The binder covers a largely nonpolar patch on a helix-turn-helix transcriptional regulator from Paenibacillus, where a proline-containing loop runs into a helix, beside another helix and aromatic side chains from nearby strands.

Target sequence: MFECRLKVILAERRMKQRELAEKTGVNEHTLSALVSERRPPSMEVAYKIAHALDLNVMEIWIYKPE

Starting minibinder, 83 residues: MSLEEILRRAFRRYKRFYEENLGPELAEEAFEEFKLMMLNFFLFYRAAYEEGEISREEFEREIREGARFAMRQALRIVLRRRQ

Computed backbone of the complex, before any changes:
Amino acid sequence: MFECRLKVILAERRMKQRELAEKTGVNEHTLSALVSERRPPSMEVAYKIAHALDLNVMEIWIYKPE
Amino acid sequence: MSLEEILRRAFRRYKRFYEENLGPELAEEAFEEFKLMMLNFFLFYRAAYEEGEISREEFEREIREGARFAMRQALRIVLRRRQ
Repeated sequence: MFECRLKVILAERRMKQRELAEKTGVNEHTLSALVSERRPPSMEVAYKIAHALDLNVMEIWIYKPE
Repeated sequence: MSLEEILRRAFRRYKRFYEENLGPELAEEAFEEFKLMMLNFFLFYRAAYEEGEISREEFEREIREGARFAMRQALRIVLRRRQ
């Protein structure tokens, strides 16, 4: 099962979506869509977000259905 | 063709690209970074495919388009490291 933890991670860090958009160069509308969609982002978008958060991509988008 | 073979084809293509366009030390270093990035994203998209969230065609597209991004990004990483 695909689970996007971006909303939770941002809340834990007290980081707004706008702040992440500024750090990554990813459009704020794109970030909002990622939070609500069940599909993985493109490799470039996923890389930029993971790099900005200093996380592995699979800590943000989880595919383990347990 | 297996999903792993799709990845190996990308490895062969971009290893050749680096070797043809860079000196041997830089090419080796860039290719190692490229491999690490691609393995990480291969696992990511393989999981999505196995869970039915993307199609085989979408998996292949992400690997193909992602490899072009990874090729440029890996080179950036190693060049920054050498500053």

All structures and outcomes here are computed, and none has been confirmed by experiment.

## Design 1

Problem: Does F69V damage the interface?

Solution: Yes, predicted binding suffers. Phe69, on binder helix 3, rests against target Glu44 and Tyr47. With valine the binder has no reliable placement, perhaps because the shorter side chain cannot reach them.

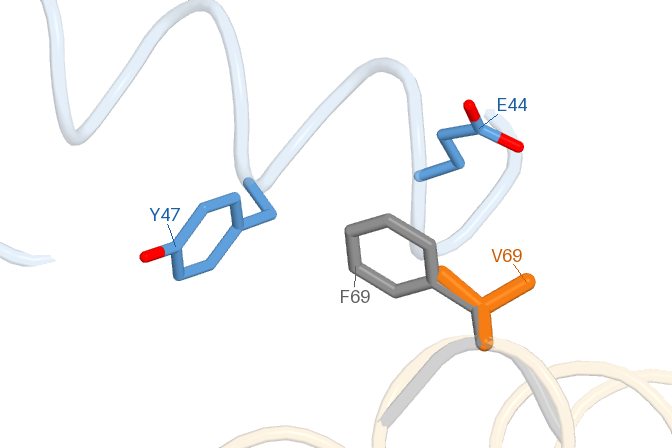
F69V overlaid on the parent pose, with the old side chain gray, the new one orange and target Glu44 and Tyr47 blue. In every panel, a dashed line is a polar contact in that particular model; only those that persist from model to model count as bonds in the text.

## Design 2

Problem: What is the likely effect of Y45R+E51Y?

Solution: A large predicted loss. On binder helix 2, Tyr45 touches target Pro40 and Met43 and hydrogen-bonds to the backbone of Pro41 and Met43, while binder Glu51 bonds to the target's Met1 backbone. The variant's pose is uncertain, and neither change can be blamed alone.

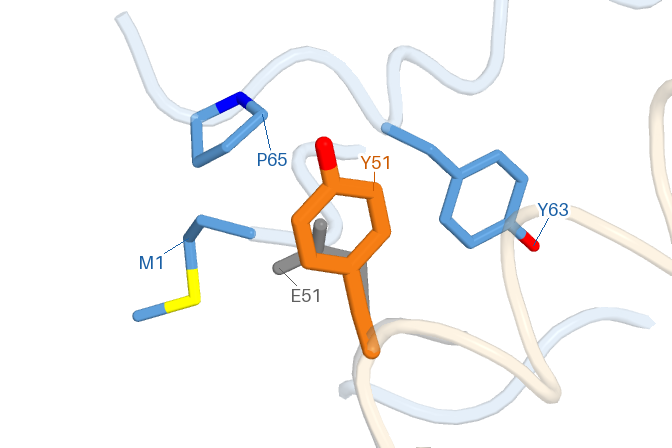
E51Y overlaid on the parent pose, near target Met1, Tyr63 and Pro65.

## Design 3

Problem: How does F69Y rate as a change to the binder?

Solution: Harmful, by prediction. Tyrosine keeps the ring that meets target Glu44 and Tyr47, yet no dependable pose emerges. Its added hydroxyl may be hard to accommodate there.

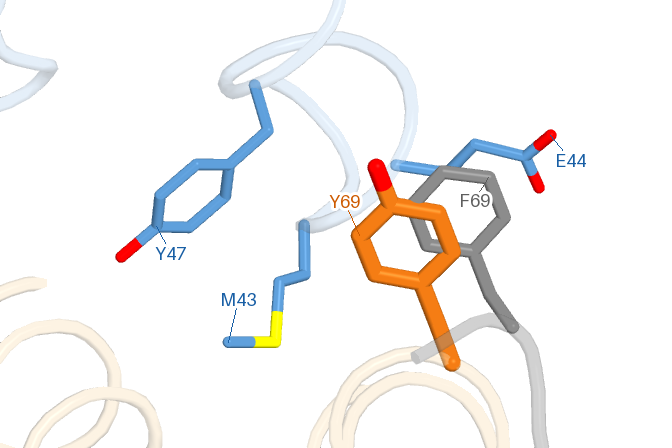
F69Y beside target Met43, Glu44 and Tyr47.

## Design 4

Problem: What does F41R+Y45H do to binding?

Solution: It greatly impairs predicted binding, leaving the pose unresolved. Binder Phe41, on helix 2, nestles among target Met43, Ala46, Tyr47 and Val57. Arginine would bring charge into this nonpolar site, while histidine may fall short of the backbone that binder Tyr45 reaches.

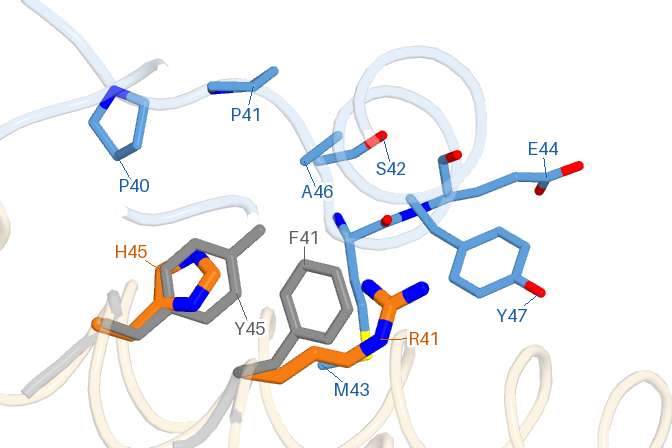
F41R+Y45H overlaid on the parent pose, with target residues including Pro40, Met43 and Tyr47.

## Design 5

Problem: Is the Q73A variant going to bind worse?

Solution: Yes, it is predicted to. Gln73, on binder helix 3, lies against target Tyr47 and hydrogen-bonds to it. Alanine is short and cannot form that bond, which may explain why the binder's position becomes uncertain.

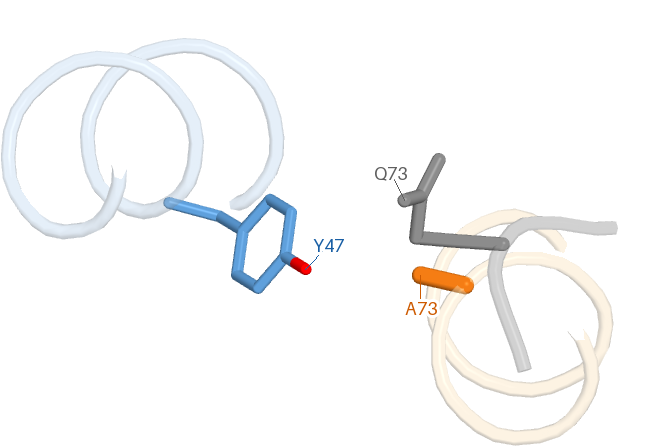
Q73A beside target Tyr47.

## Design 6

Problem: Does F69K cost anything in binding?

Solution: Yes, the predicted loss is large, with no clear pose. Lysine might seem a partner for target Glu44, but a flexible, charged chain probably cannot replace a ring against target Tyr47.

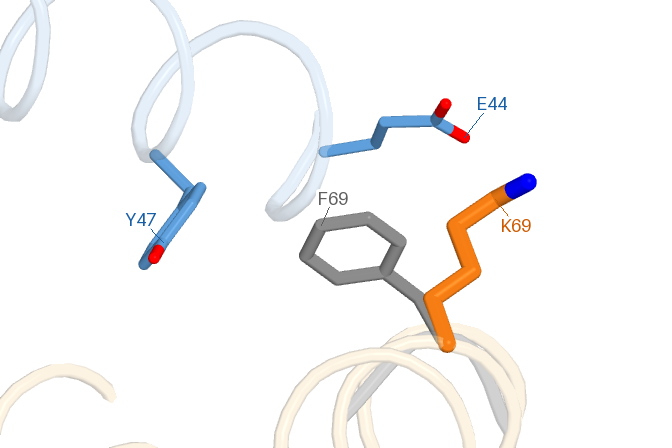
F69K overlaid on the parent pose, near target Glu44 and Tyr47.

## Design 7

Problem: Does F41V damage the interface?

Solution: Yes, modelled binding suffers badly, and the binder cannot be placed with confidence. Valine is still nonpolar, so the site formed by target Met43, Ala46, Tyr47 and Val57 appears to need phenylalanine's size or flat shape too.

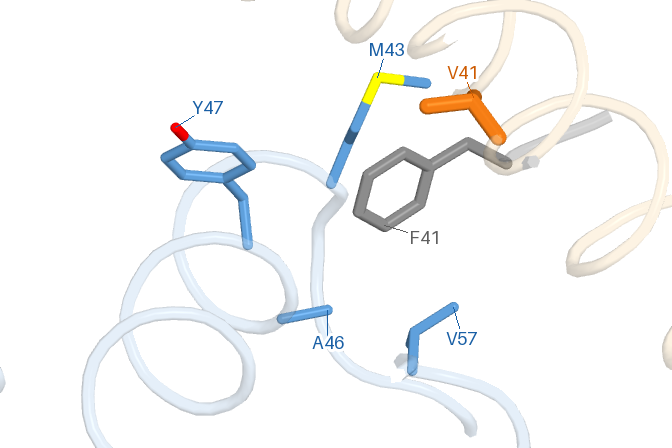
F41V overlaid on the parent pose, among target Met43, Ala46, Tyr47 and Val57.

## Design 8

Problem: What is the likely effect of N40H+E62Y?

Solution: A predicted gain. On binder helix 2, position 40 trades a hydrogen bond to target Asn56 for contact with Met58 and a bond to the Trp61 backbone. On helix 3, position 62 gives up the target's Met43 backbone, and the new tyrosine lies against Pro40 and Ser42, hydrogen-bonding to Arg39 and the Pro40 backbone.

Elsewhere, binder Met37 gains target Met43, binder Gln73 loses target Tyr47, and binder Arg61 nears the like-charged target Arg39. The new rings may help by covering more surface while still hydrogen-bonding, though their shares cannot be separated. Both changes enter the parent sequence.

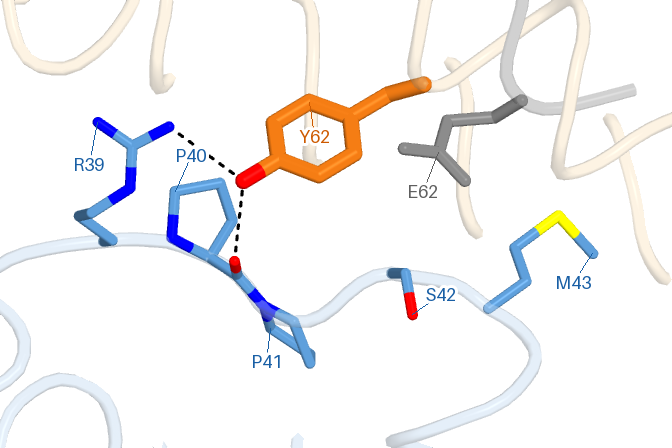
E62Y beside target Arg39, Pro40, Pro41, Ser42 and Met43.

## Design 9

Problem: How does F44L rate as a change to the binder?

Solution: Highly beneficial, by prediction. At this helix 2 position, leucine meets target Phe2, Pro40, Pro41 and Trp61 just as phenylalanine does, so the contacts do not explain the gain. Leucine may simply fit more comfortably. F44L joins the parent sequence.

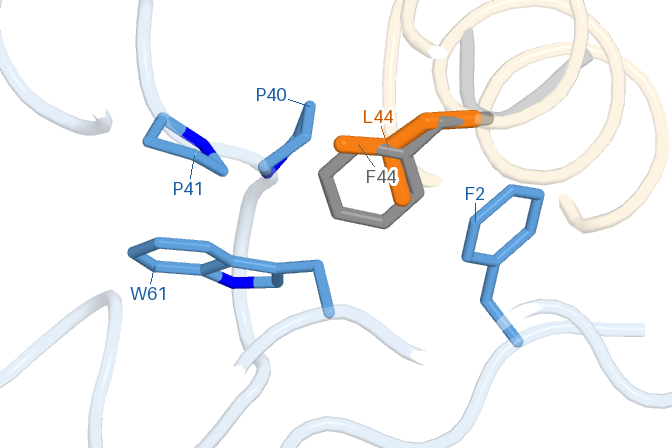
F44L among target Phe2, Pro40, Pro41 and Trp61.

## Design 10

Problem: What does E53Q do to binding?

Solution: It leaves predicted binding about the same. Glu53, in a binder loop, only grazes the target loop from Glu37 to Pro40. Glutamine bonds to the Glu37 backbone and leans on Arg38, evidently to little effect, and the change is not kept.

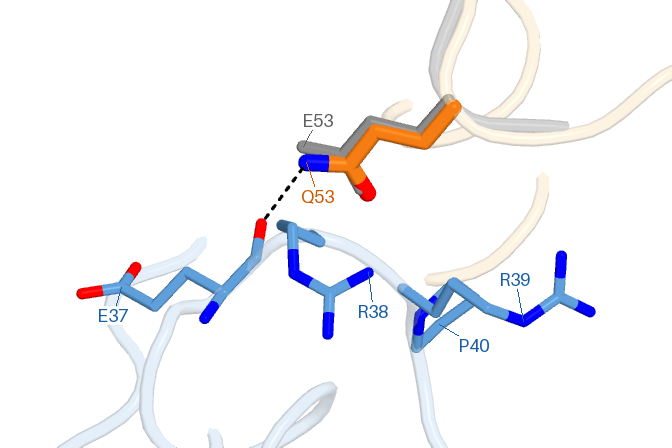
E53Q beside target Glu37, Arg38, Arg39 and Pro40.

## Design 11

Problem: Is the A48I+R80I variant going to bind worse?

Solution: Yes, weaker binding is expected. Binder position 48, on helix 2, still touches target Pro40, and position 80, on helix 3, has no lasting contact either way. Binder Leu44, however, loses target Pro40, Pro41 and Trp61, suggesting that the bulkier Ile48 wedges it away.

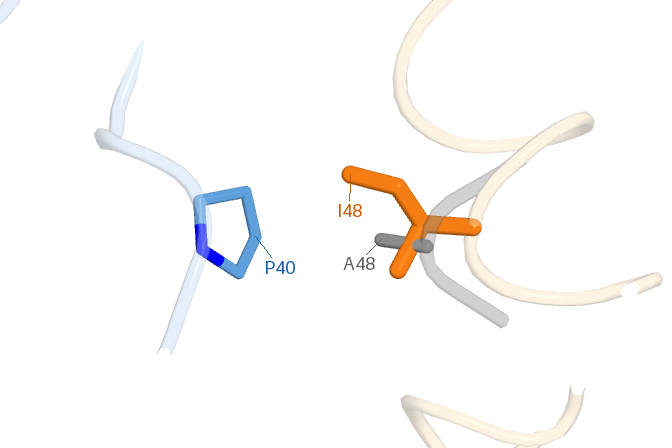
A48I beside target Pro40.

## Design 12

Problem: Does F41Q+L44W cost anything in binding?

Solution: Yes, much predicted binding is lost, along with any clear pose. Glutamine puts a polar group by target Met43 and Val57, while tryptophan may crowd target Phe2 and Trp61. Either or both could be responsible.

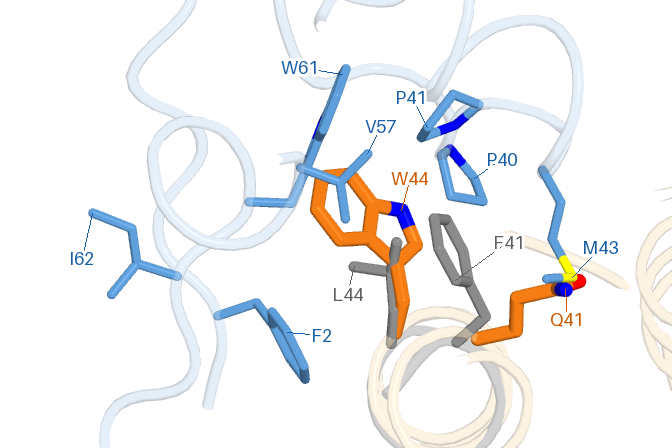
F41Q+L44W overlaid on the parent pose, with target residues including Phe2, Met43, Val57 and Trp61.

## Design 13

Problem: Does L44Q damage the interface?

Solution: Yes, computed binding suffers. Glutamine keeps target Phe2 and Trp61 but loses Pro40 and Pro41, and binder Tyr45 no longer rests against target Met43. A polar amide probably suits the proline rings less well than leucine does.

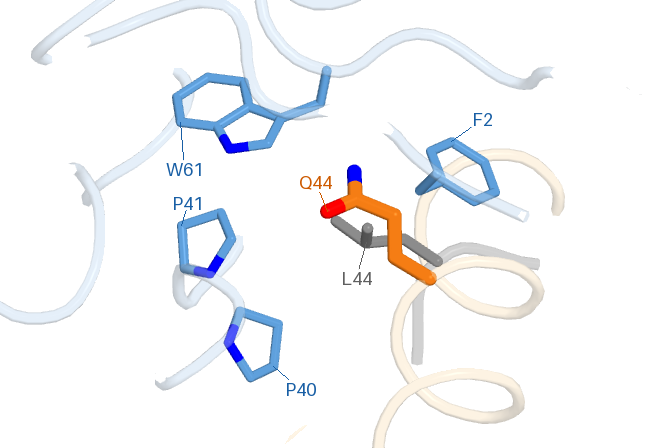
L44Q among target Phe2, Pro40, Pro41 and Trp61.

## Design 14

Problem: What is the likely effect of A47E+F69L?

Solution: A predicted loss. Ala47, on binder helix 2, only brushes target Phe2, whereas glutamate touches Met1 and bonds to the backbone of Met1 and Phe2. Binder Leu69 keeps target Met43 and Tyr47 but loses Glu44. Binder Leu44 also parts from target Pro41 and Trp61, and binder Tyr62 loses its bond to target Pro40. These losses seem to outweigh the new bonds.

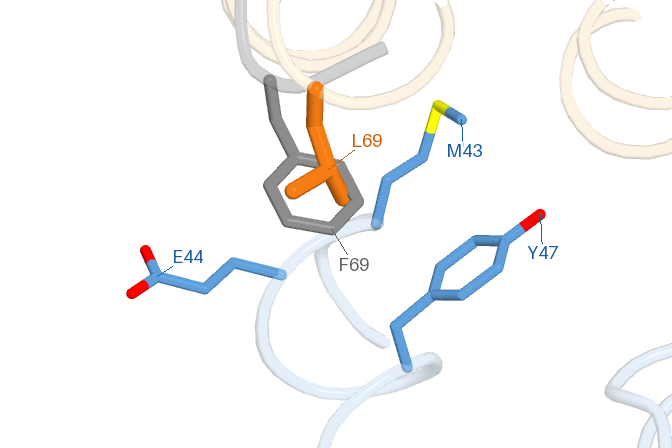
F69L beside target Met43, Glu44 and Tyr47.

## Design 15

Problem: How does I54S+F69L rate as a change to the binder?

Solution: Very harmful, by prediction, with no trustworthy pose. Ile54, in the binder loop, covers target Pro40, which small, polar serine probably does poorly. That may compound the removal of the ring facing target Tyr47, but neither change is tested alone.

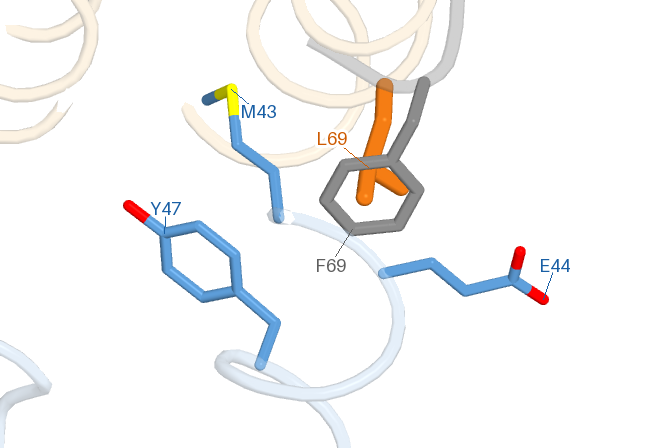
F69L with target Met43, Glu44 and Tyr47.

## Design 16

Problem: What does R80I alone do to binding?

Solution: It leaves predicted binding essentially unchanged and is not kept. Neither side chain holds a contact with the target. This points to A48I as the source of the loss in design 11.

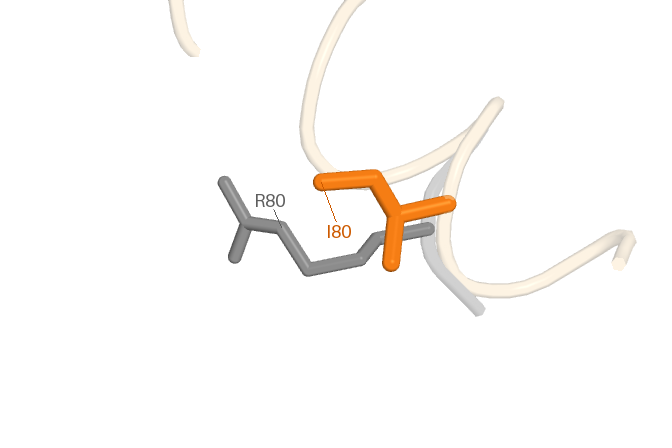
R80I, with no target residue near enough to draw.

## Design 17

Problem: Is the Y45F+Y62E variant going to bind worse?

Solution: Yes, it is predicted to. Lacking the hydroxyl, binder Phe45 keeps target Pro40 but loses the backbone bonds and the Met43 contact. Binder Glu62 touches target Ser42 in place of Arg39 and Pro40. Other contacts shift: binder Leu44 gains target Tyr63, for example, while binder His40 and Leu43 lose target Phe2. The tyrosines' hydrogen bonds plausibly help seat the binder.

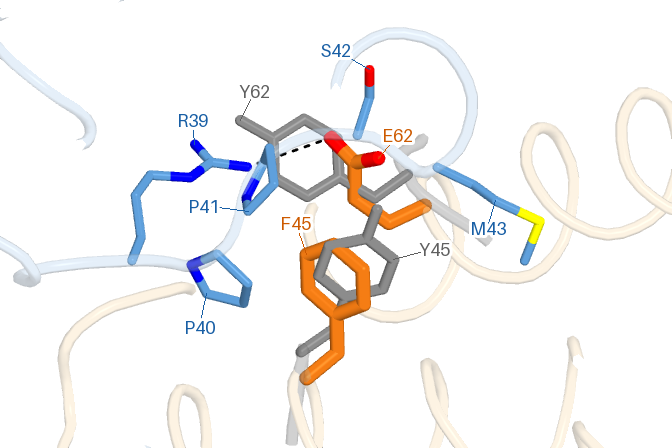
Y45F+Y62E beside target Arg39, Pro40, Pro41, Ser42 and Met43.

## What the target wants

The best design carries N40H+E62Y+F44L and is predicted to bind far better than the start.

Final sequence: MSLEEILRRAFRRYKRFYEENLGPELAEEAFEEFKLMMLHFFLLYRAAYEEGEISREEFERYIREGARFAMRQALRIVLRRRQ

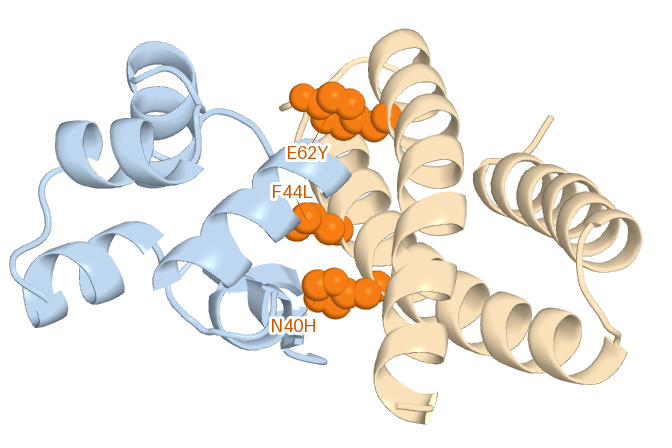
The final complex, with the target pale blue, the binder pale orange and the changed side chains as orange spheres.

The predictions favor a nonpolar core on binder helix 2: a phenylalanine at 41 against target Met43, Ala46, Tyr47 and Val57, and a leucine at 44 among target Phe2, Pro40, Pro41 and Trp61. On helix 3, they favor keeping Phe69 and Gln73 against target Tyr47.

Around this core, they favor rings that hydrogen-bond to the target's backbone: binder Tyr45 and Tyr62 along the Pro40 to Met43 stretch, and binder His40 at Trp61, although these positions are tested only in paired changes. Binder Ala48 and Ile54 complete the nonpolar cover over target Pro40.

The predictions argue against shrinking binder Phe41 or Phe69, putting polar or charged groups in the core, and adding bulk at 44 or 48. Extra hydrogen bonds at the rim, as from binder position 53, need not improve predicted binding.